# Fitting a helical minibinder to a mixed surface on eIF5A

On this face of chordate eukaryotic translation initiation factor 5A (eIF5A), β-strands and loops interleave aromatic rings and methionines with polar and charged groups. A binder must cover the greasy patches without stripping water from polar groups that it cannot pair.

Target sequence: MSDALEADFGSGDEAGAKPTYTAQASSLRQNGHVMLKDRPCKITEITTTTEGKHGHSKVTIVGVDIFTGDEYEDVVPSTQNLDVPNVSRKDYRLTNIEDGFLHLMDYGLMDCGDMKADLKVPGGDLGNEIQSRFDNGVEFMTVTVLSACGEEKAIAIKKIA

Starting two-helix minibinder: SYAASIRRIKRQIKALYDRIDELSRNKNRSEAEEEERLELIQAARVLEKYLEYLQEKLAEAQQ

Structure prediction before any mutation:
Amino acid sequence: MSDALEADFGSGDEAGAKPTYTAQASSLRQNGHVMLKDRPCKITEITTTTEGKHGHSKVTIVGVDIFTGDEYEDVVPSTQNLDVPNVSRKDYRLTNIEDGFLHLMDYGLMDCGDMKADLKVPGGDLGNEIQSRFDNGVEFMTVTVLSACGEEKAIAIKKIA
Amino acid sequence: SYAASIRRIKRQIKALYDRIDELSRNKNRSEAEEEERLELIQAARVLEKYLEYLQEKLAEAQQ
């Protein structure tokens, strides 16, 4: 029986280790990200104000949920720790649509061919466009998938030829 | 169905190679056209891989 952990230690590489990391409110910047109301948000406005008698700064943060588009606002002390989501975007080739699921192939670097088939066609105008282009035999398309905090969504499509 | 998808994918792969050949014959390719050619080659590799998946699924369904 090995004394080493069963857990591989090279693994949860990269962002896989944690959905968020901690940063002080004062370190946040517009177009960055922050968790607001337990939602991963893109910061659209951030303003620092100083309260006189106490000398402490407050930070007003306005962010938009990167998945739903809902707007949130919070006001916190500048020294307060906040969670920052690890946000990623990845492009895939769309190879098929089956039963409302996108069949997506990783086409990056080393010719890795793993298929992703667990993502549904998104709702709304984007989903209609994806389905319409696929049904009409539009050639080859790239789908961009946004990921954060265990949530994923197709957010863009473009053709390559 | 798997069989219908296989036929579609094979046609798409052939269309890709025809387009790749067309671009390859143009020795005055712009930088953008060369980038397109390389992307299409990669797309063909992706579709060939997906074809293998479909063929495996068809074989499983016929058992």
């Amino acid at each position: 029986m090995s004394d080493a952990l069963e857990a591989d230690f090279g693994s949860g590489d990269e962002a896989g280790a944690k959905p968020t990391y901690t940063a002080q409110a004062s370190s946040l910047r517009q177009n960055g990200h922050v968790m607001l109301k337990d939602r991963p948000c893109k910061i659209t406005e951030i303003t620092t104000t100083t309260e006189g008698k106490h000398g402490h700064s407050k930070v007003t943060i306005v962010g938009v949920d990167i998945f739903t588009g809902d707007e949130y606002e919070d006001v916190v002390p500048s020294t307060q720790n906040l969670d920052v989501p690890n946000v990623s975007r990845k492009d895939y080739r769309l190879t098929n649509i089956e039963d409302g699921f996108l069949h997506l192939m990783d086409y990056g670097l080393m010719d890795c061919g793993d298929m992703k088939a667990d993502l549904k066609v998104p709702g709304g105008d984007l989903g209609n466009e994806i389905q319409s282009r696929f049904d009409n035999g539009v050639e080859f398309m790239t789908v961009t998938v946004l990921s954060a905090c265990g949530e994923e969504k197709a957010i863009a499509i473009k053709k390559i030829a | 169905s798997y069989a219908a998808s296989i036929r579609r994918i094979k046609r798409q792969i052939k269309a890709l190679y025809d387009r790749i050949d067309e671009l390859s014959r143009n020795k005055n390719r712009s930088e953008a056209e060369e980038e397109e050619r390389l992307e299409l080659i990669q797309a063909a590799r992706v579709l060939e891989k997906y074809l293998e998946y479909l063929q495996e699924k068809l074989a499983e369904a016929q058992q």

Every structure and every effect on binding described here was computed, not measured. Each step was compared with the reference, the best design so far, and its mutations were kept only if it ranked higher. Residues belong to the binder unless assigned to the target.

## 1. Positions 9, 16 and 45

Serine in place of Ile9, tryptophan in place of Leu16 and histidine in place of Arg45 ranked lower than the start. On helix 1, Trp16 still covered target Phe140 and reached neighbouring Glu139, but Gln12 lost its contact with that ring. On helix 2, Gln42 lost its hydrogen bond to the backbone of target Tyr107.

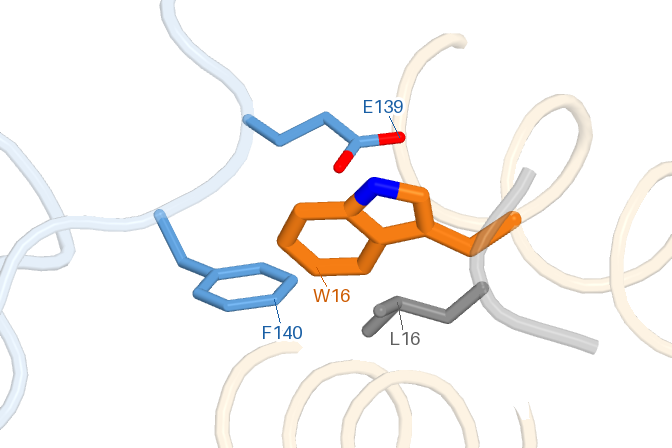
Tryptophan (orange) in place of Leu16 (gray), with target Glu139 and Phe140 (blue). In every panel, a dashed line is a polar contact in that particular model; a bond that most other predictions lack is treated as absent in the text.

## 2. Positions 5, 9 and 39

Leucine in place of Ser5, histidine in place of Ile9 and threonine in place of Glu39 were predicted to impair binding severely. The variant could not be placed reliably. All three original residues only grazed the target, so their contacts did not explain the drop.

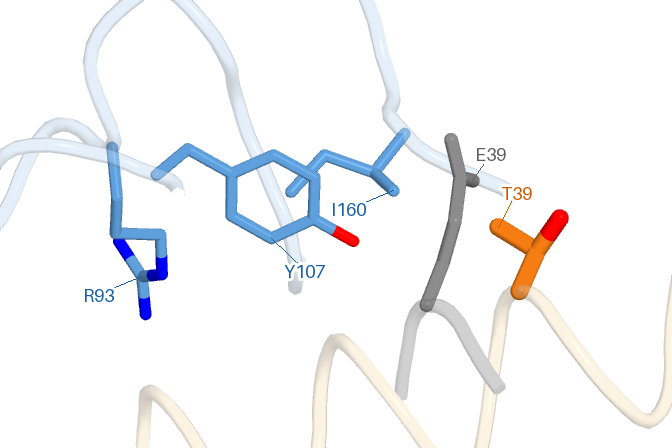
Threonine in place of Glu39, with target Arg93, Tyr107 and Ile160.

## 3. Positions 12, 15 and 46

With leucine in place of Gln12, arginine in place of Ala15 and threonine in place of Val46, the design ranked far lower. Leu12 and Arg15 gained contacts around target Val138. Val46 had nestled among target Arg93, Met105 and Tyr107, whereas threonine hydrogen-bonded to the arginine and lost the tyrosine, as did Gln42. A hydroxyl may suit this largely nonpolar niche poorly.

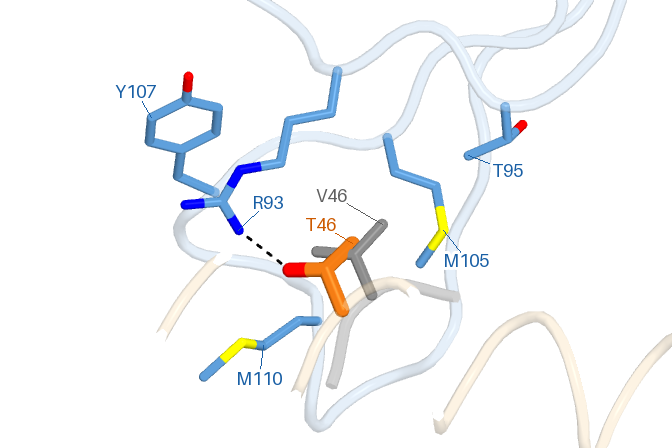
Threonine in place of Val46, with target Arg93, Met105 and Tyr107.

## 4. Positions 12, 42 and 53

Arginine in place of Gln12, glutamate in place of Gln42 and tryptophan in place of Tyr53 were predicted to improve binding, giving a new reference. Position 12 left target Phe140 to hydrogen-bond with the backbone of target Thr95. Position 42 exchanged its contacts with target Tyr107 for a salt bridge to target Arg93. Tyr53 had rested on target Met115, and the broader indole also covered target His103 and Ala117. Any of these changes could have contributed.

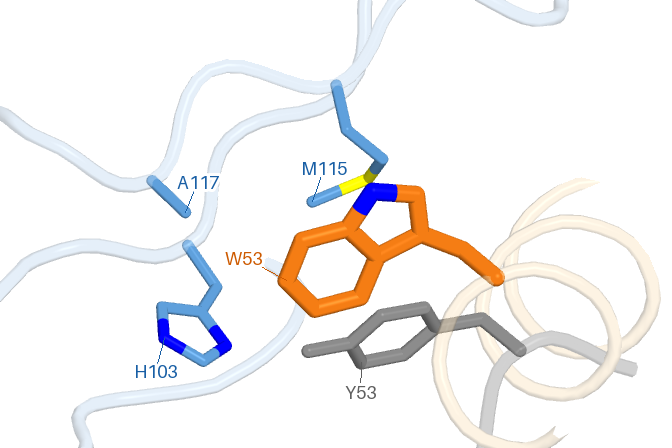
Tryptophan in place of Tyr53, with target His103, Met115 and Ala117.

## 5. Positions 12, 16 and 45

This step put leucine in place of Arg12, alanine in place of Leu16 and asparagine in place of Arg45, and it ranked lower. Leu12 leaned on target Glu139, but its side chain could not donate the hydrogen bond to target Thr95. Ala16 still met target Phe140, presumably covering less of it.

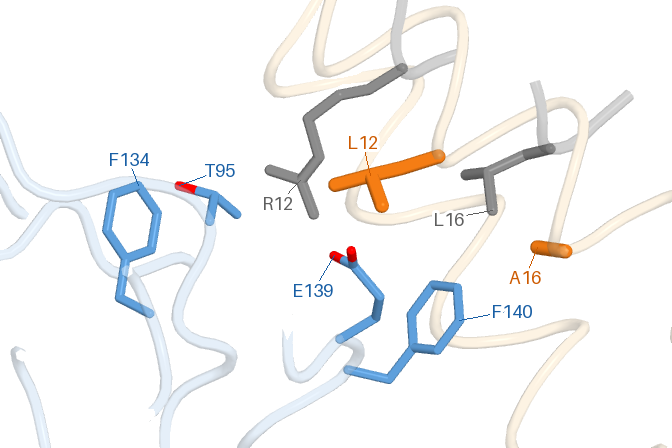
Leucine in place of Arg12 and alanine in place of Leu16, with target Thr95, Glu139 and Phe140.

## 6. Positions 12, 16 and 53

Glutamate in place of Arg12, tyrosine in place of Leu16 and alanine in place of Trp53 ranked far lower, with no trustworthy bound arrangement. Plausible causes included losing arginine's backbone hydrogen bond and removing the ring that covered target His103 and Met115.

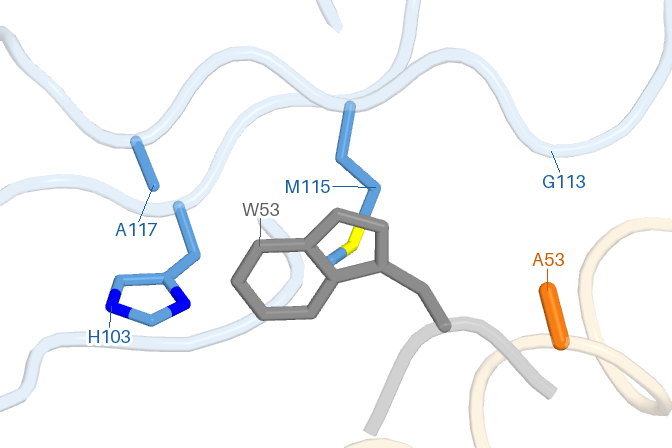
Alanine in place of Trp53, with target His103, Met115 and Ala117.

## 7. Positions 15, 16 and 39

Tyrosine in place of Ala15, phenylalanine in place of Leu16 and aspartate in place of Glu39 ranked higher and were carried forward. Tyr15 reached target Val138, where alanine had made no lasting contact, and Phe16 took over the packing against target Phe140. These rings probably buried more nonpolar surface. Arg12 added a hydrogen bond to the backbone of target Glu139, while position 39 remained peripheral.

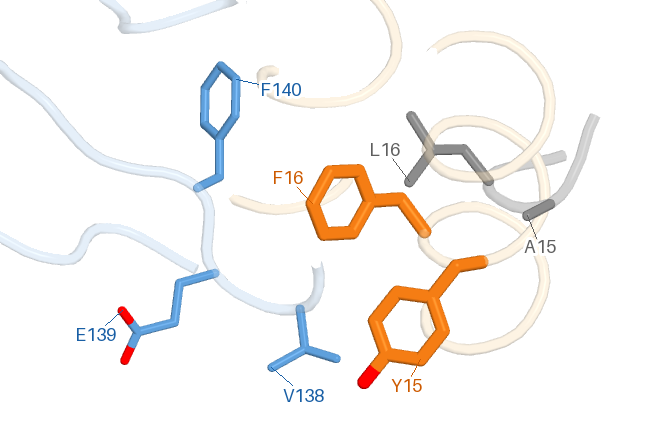
Phenylalanine in place of Leu16 and tyrosine in place of Ala15, with target Val138, Glu139 and Phe140.

## 8. Positions 9, 17 and 40

Threonine in place of Ile9, asparagine in place of Tyr17 and tryptophan in place of Leu40 were predicted to improve binding, and all entered the reference. Their own contacts explained little: Thr9 and Asn17 had no stable target partner, and Trp40 lay against target Ala161 as leucine had. The benefit may have been indirect, since Arg12 bonded to the backbone of target Thr95, Asp39 settled against target Ile160, and Trp53 regained target Ala117.

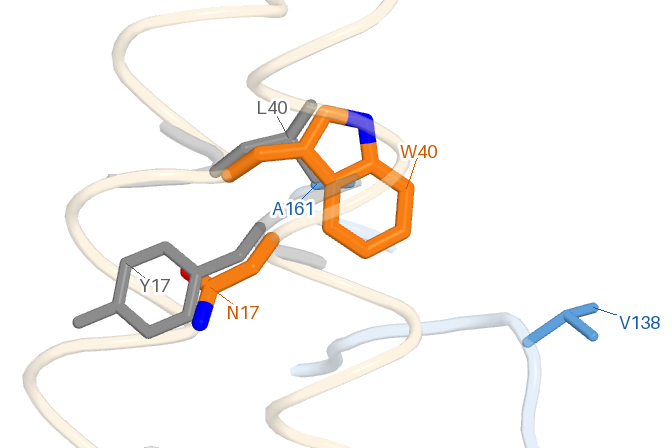
Tryptophan in place of Leu40 and asparagine in place of Tyr17, with target Val138 and Ala161.

## 9. Positions 12, 39 and 40

With lysine in place of Arg12, glutamate in place of Asp39 and leucine in place of Trp40, the design ranked lower. Positions 39 and 40 kept their partners. Arg12 had bridged the backbones of target Thr95 and Glu139 while resting on target Phe134, but lysine merely brushed the surface. This suggested that positive charge alone could not replace arginine's flat, branched array of donors.

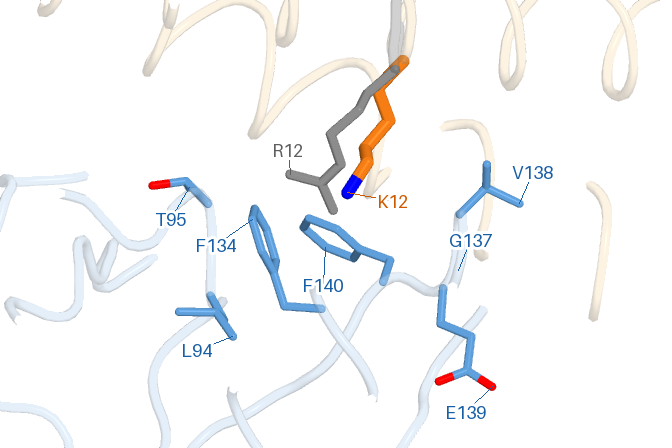
Lysine in place of Arg12, with target Thr95, Phe134 and Glu139.

## 10. Positions 5, 40 and 45

Lysine in place of Ser5, histidine in place of Trp40 and lysine in place of Arg45 were predicted to impair binding greatly. Ser5 had hydrogen-bonded to target Asn96 and Glu98, whereas lysine engaged only the glutamate, through a salt bridge. Ser1 also lost its bond to that glutamate, so the longer side chain may have disturbed a close polar fit. Positions 40 and 45 kept similar contacts.

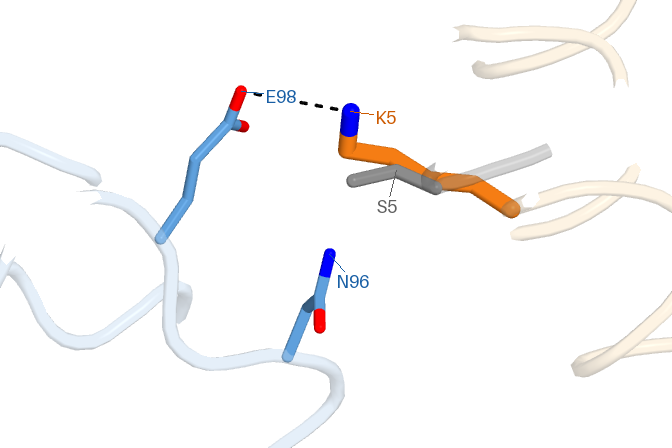
Lysine in place of Ser5, with target Asn96 and Glu98.

## 11. Positions 1, 15 and 50

Lysine in place of Ser1, threonine in place of Tyr15 and leucine in place of Tyr50 ranked far lower. On helix 2, Tyr50 had lain against target Thr95 and Met115 and hydrogen-bonded to target Asn96 and His103. Lacking both ring and hydroxyl, leucine retained only the threonine contact. Thr15 hardly reached target Val138, and position 1 switched from target Glu98 to Asp99, so the penalty may have been shared.

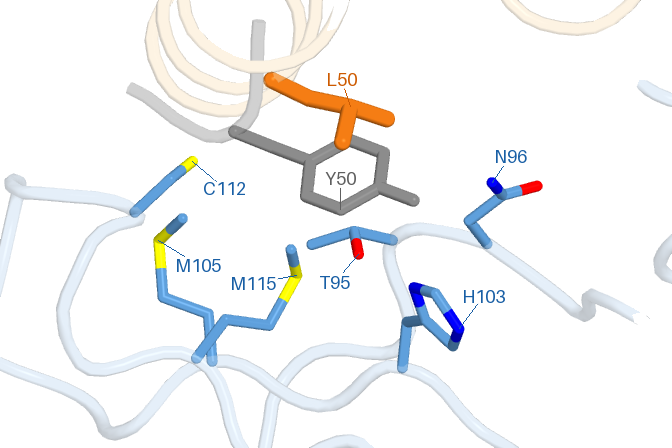
Leucine in place of Tyr50, with target Thr95, Asn96, His103 and Met115.

## 12. Positions 8, 12 and 50

Methionine in place of Arg8, alanine in place of Arg12 and phenylalanine in place of Tyr50 were predicted to impair binding sharply. No dependable complex emerged. Phenylalanine preserved the ring but lacked the hydrogen-bonding hydroxyl. The cost of that loss could not be separated from removing both arginines beside target Phe134.

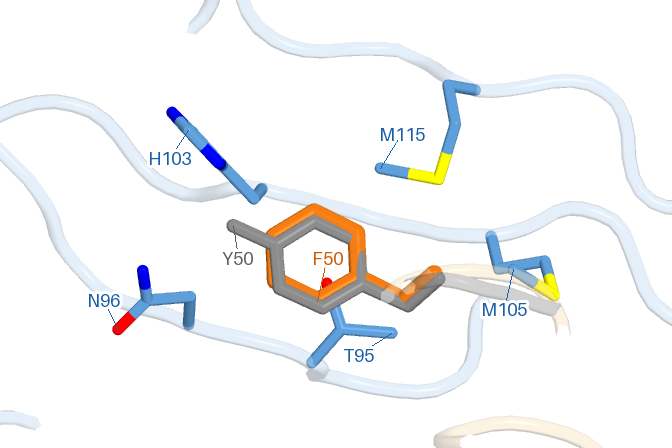
Phenylalanine in place of Tyr50, overlaid on the reference pose, with target Asn96 and His103.

## 13. Positions 1, 49 and 50

A variant with asparagine in place of Ser1, glutamine in place of Lys49 and arginine in place of Tyr50 ranked far lower. Its placement was uncertain. Arginine can donate hydrogen bonds, but probably could not reproduce tyrosine's rigid fit. Lys49's packing against target Met105 may also have mattered.

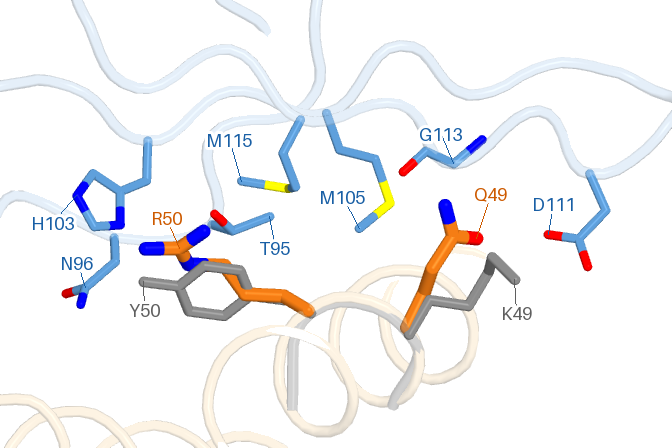
Arginine in place of Tyr50 and glutamine in place of Lys49, overlaid on the reference pose, with target Asn96, His103 and Met105.

## 14. Positions 40, 43 and 47

Tyrosine in place of Trp40, serine in place of Ala43 and arginine in place of Leu47 were predicted to impair binding heavily. Ala43 and Leu47 had offered nonpolar surfaces to target Phe140 and Thr95, respectively. Both replacements made polar contacts with target Glu139, while Arg12 lost both backbone hydrogen bonds and Tyr40 left target Ala161. The new interactions apparently displaced a better arrangement.

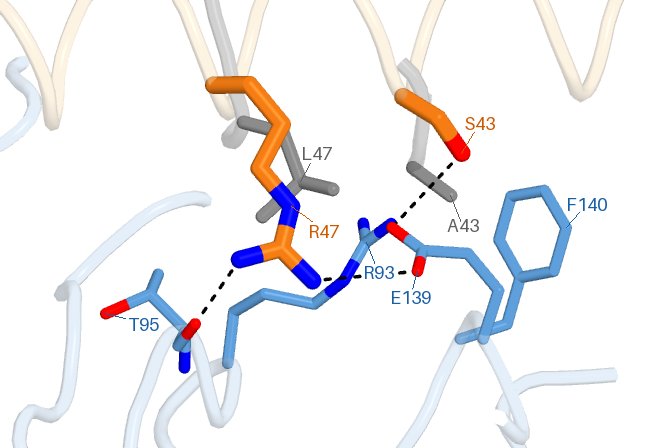
Arginine in place of Leu47 and serine in place of Ala43, with target Thr95, Glu139 and Phe140.

## 15. Positions 16, 39 and 42

Isoleucine in place of Phe16, lysine in place of Asp39 and valine in place of Glu42 ranked lower. Ile16 lost target Phe140, and Val42 kept target Tyr107 but could not form the salt bridge to target Arg93. A hydrogen bond from Lys39 to the backbone of target Ala161 seemingly did not compensate.

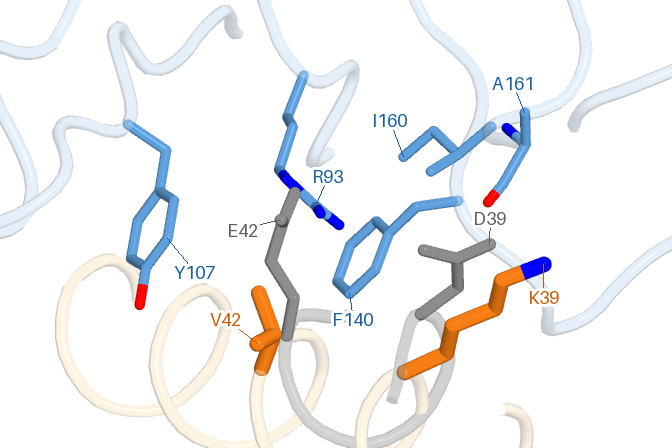
Valine in place of Glu42 and lysine in place of Asp39, with target Arg93, Tyr107 and Ala161.

## 16. Positions 8, 12 and 47

With valine in place of Arg8, methionine in place of Arg12 and serine in place of Leu47, the design ranked far lower and had no reliable orientation. Methionine offered length without arginine's donors, and the shorter residues at 8 and 47 probably gave up packing against target Phe134 and Thr95.

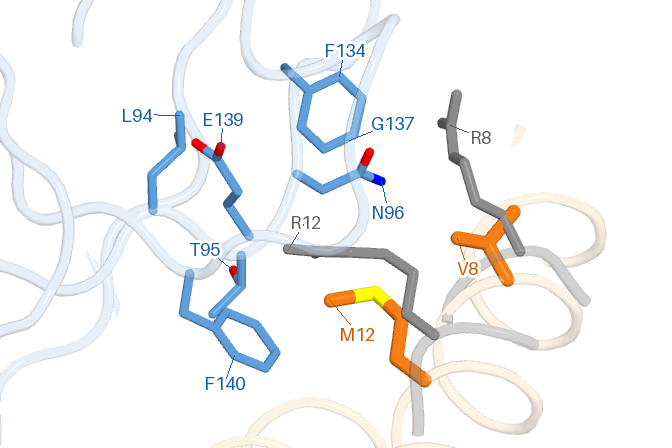
Methionine in place of Arg12 and valine in place of Arg8, with target Thr95, Phe134 and Glu139.

## What this target wants

The best design came from step 8, combined the mutations of steps 4, 7 and 8, and ranked far higher than the start, with a confidently predicted interface.

Final sequence: SYAASIRRTKRRIKYFNDRIDELSRNKNRSEAEEEERLDWIEAARVLEKYLEWLQEKLAEAQQ

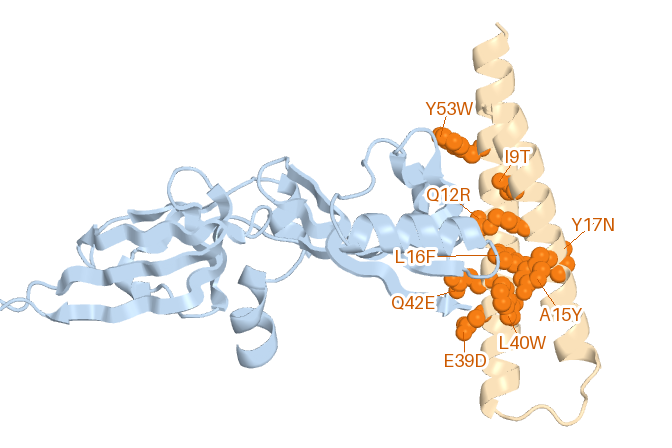
The final complex, with the target pale blue, the binder pale orange and the mutated side chains as orange spheres.

Because mutations came in groups, individual preferences remain inferences. On helix 1, the predictions favored a small polar residue at 5 beside target Asn96 and Glu98, arginine at 12 to bond with the target backbone, and aromatics at 15 and 16 over target Val138 and Phe140.

On helix 2, they favored an acid at 42 facing target Arg93, nonpolar residues at 43, 46 and 47, tyrosine at 50 to pair with target Asn96 and His103, and tryptophan at 53 over target Met115. They argued against replacing Arg12 or Tyr50, shrinking the interface aromatics, or putting polar groups at 43, 46 and 47, even where those groups formed new hydrogen bonds or salt bridges.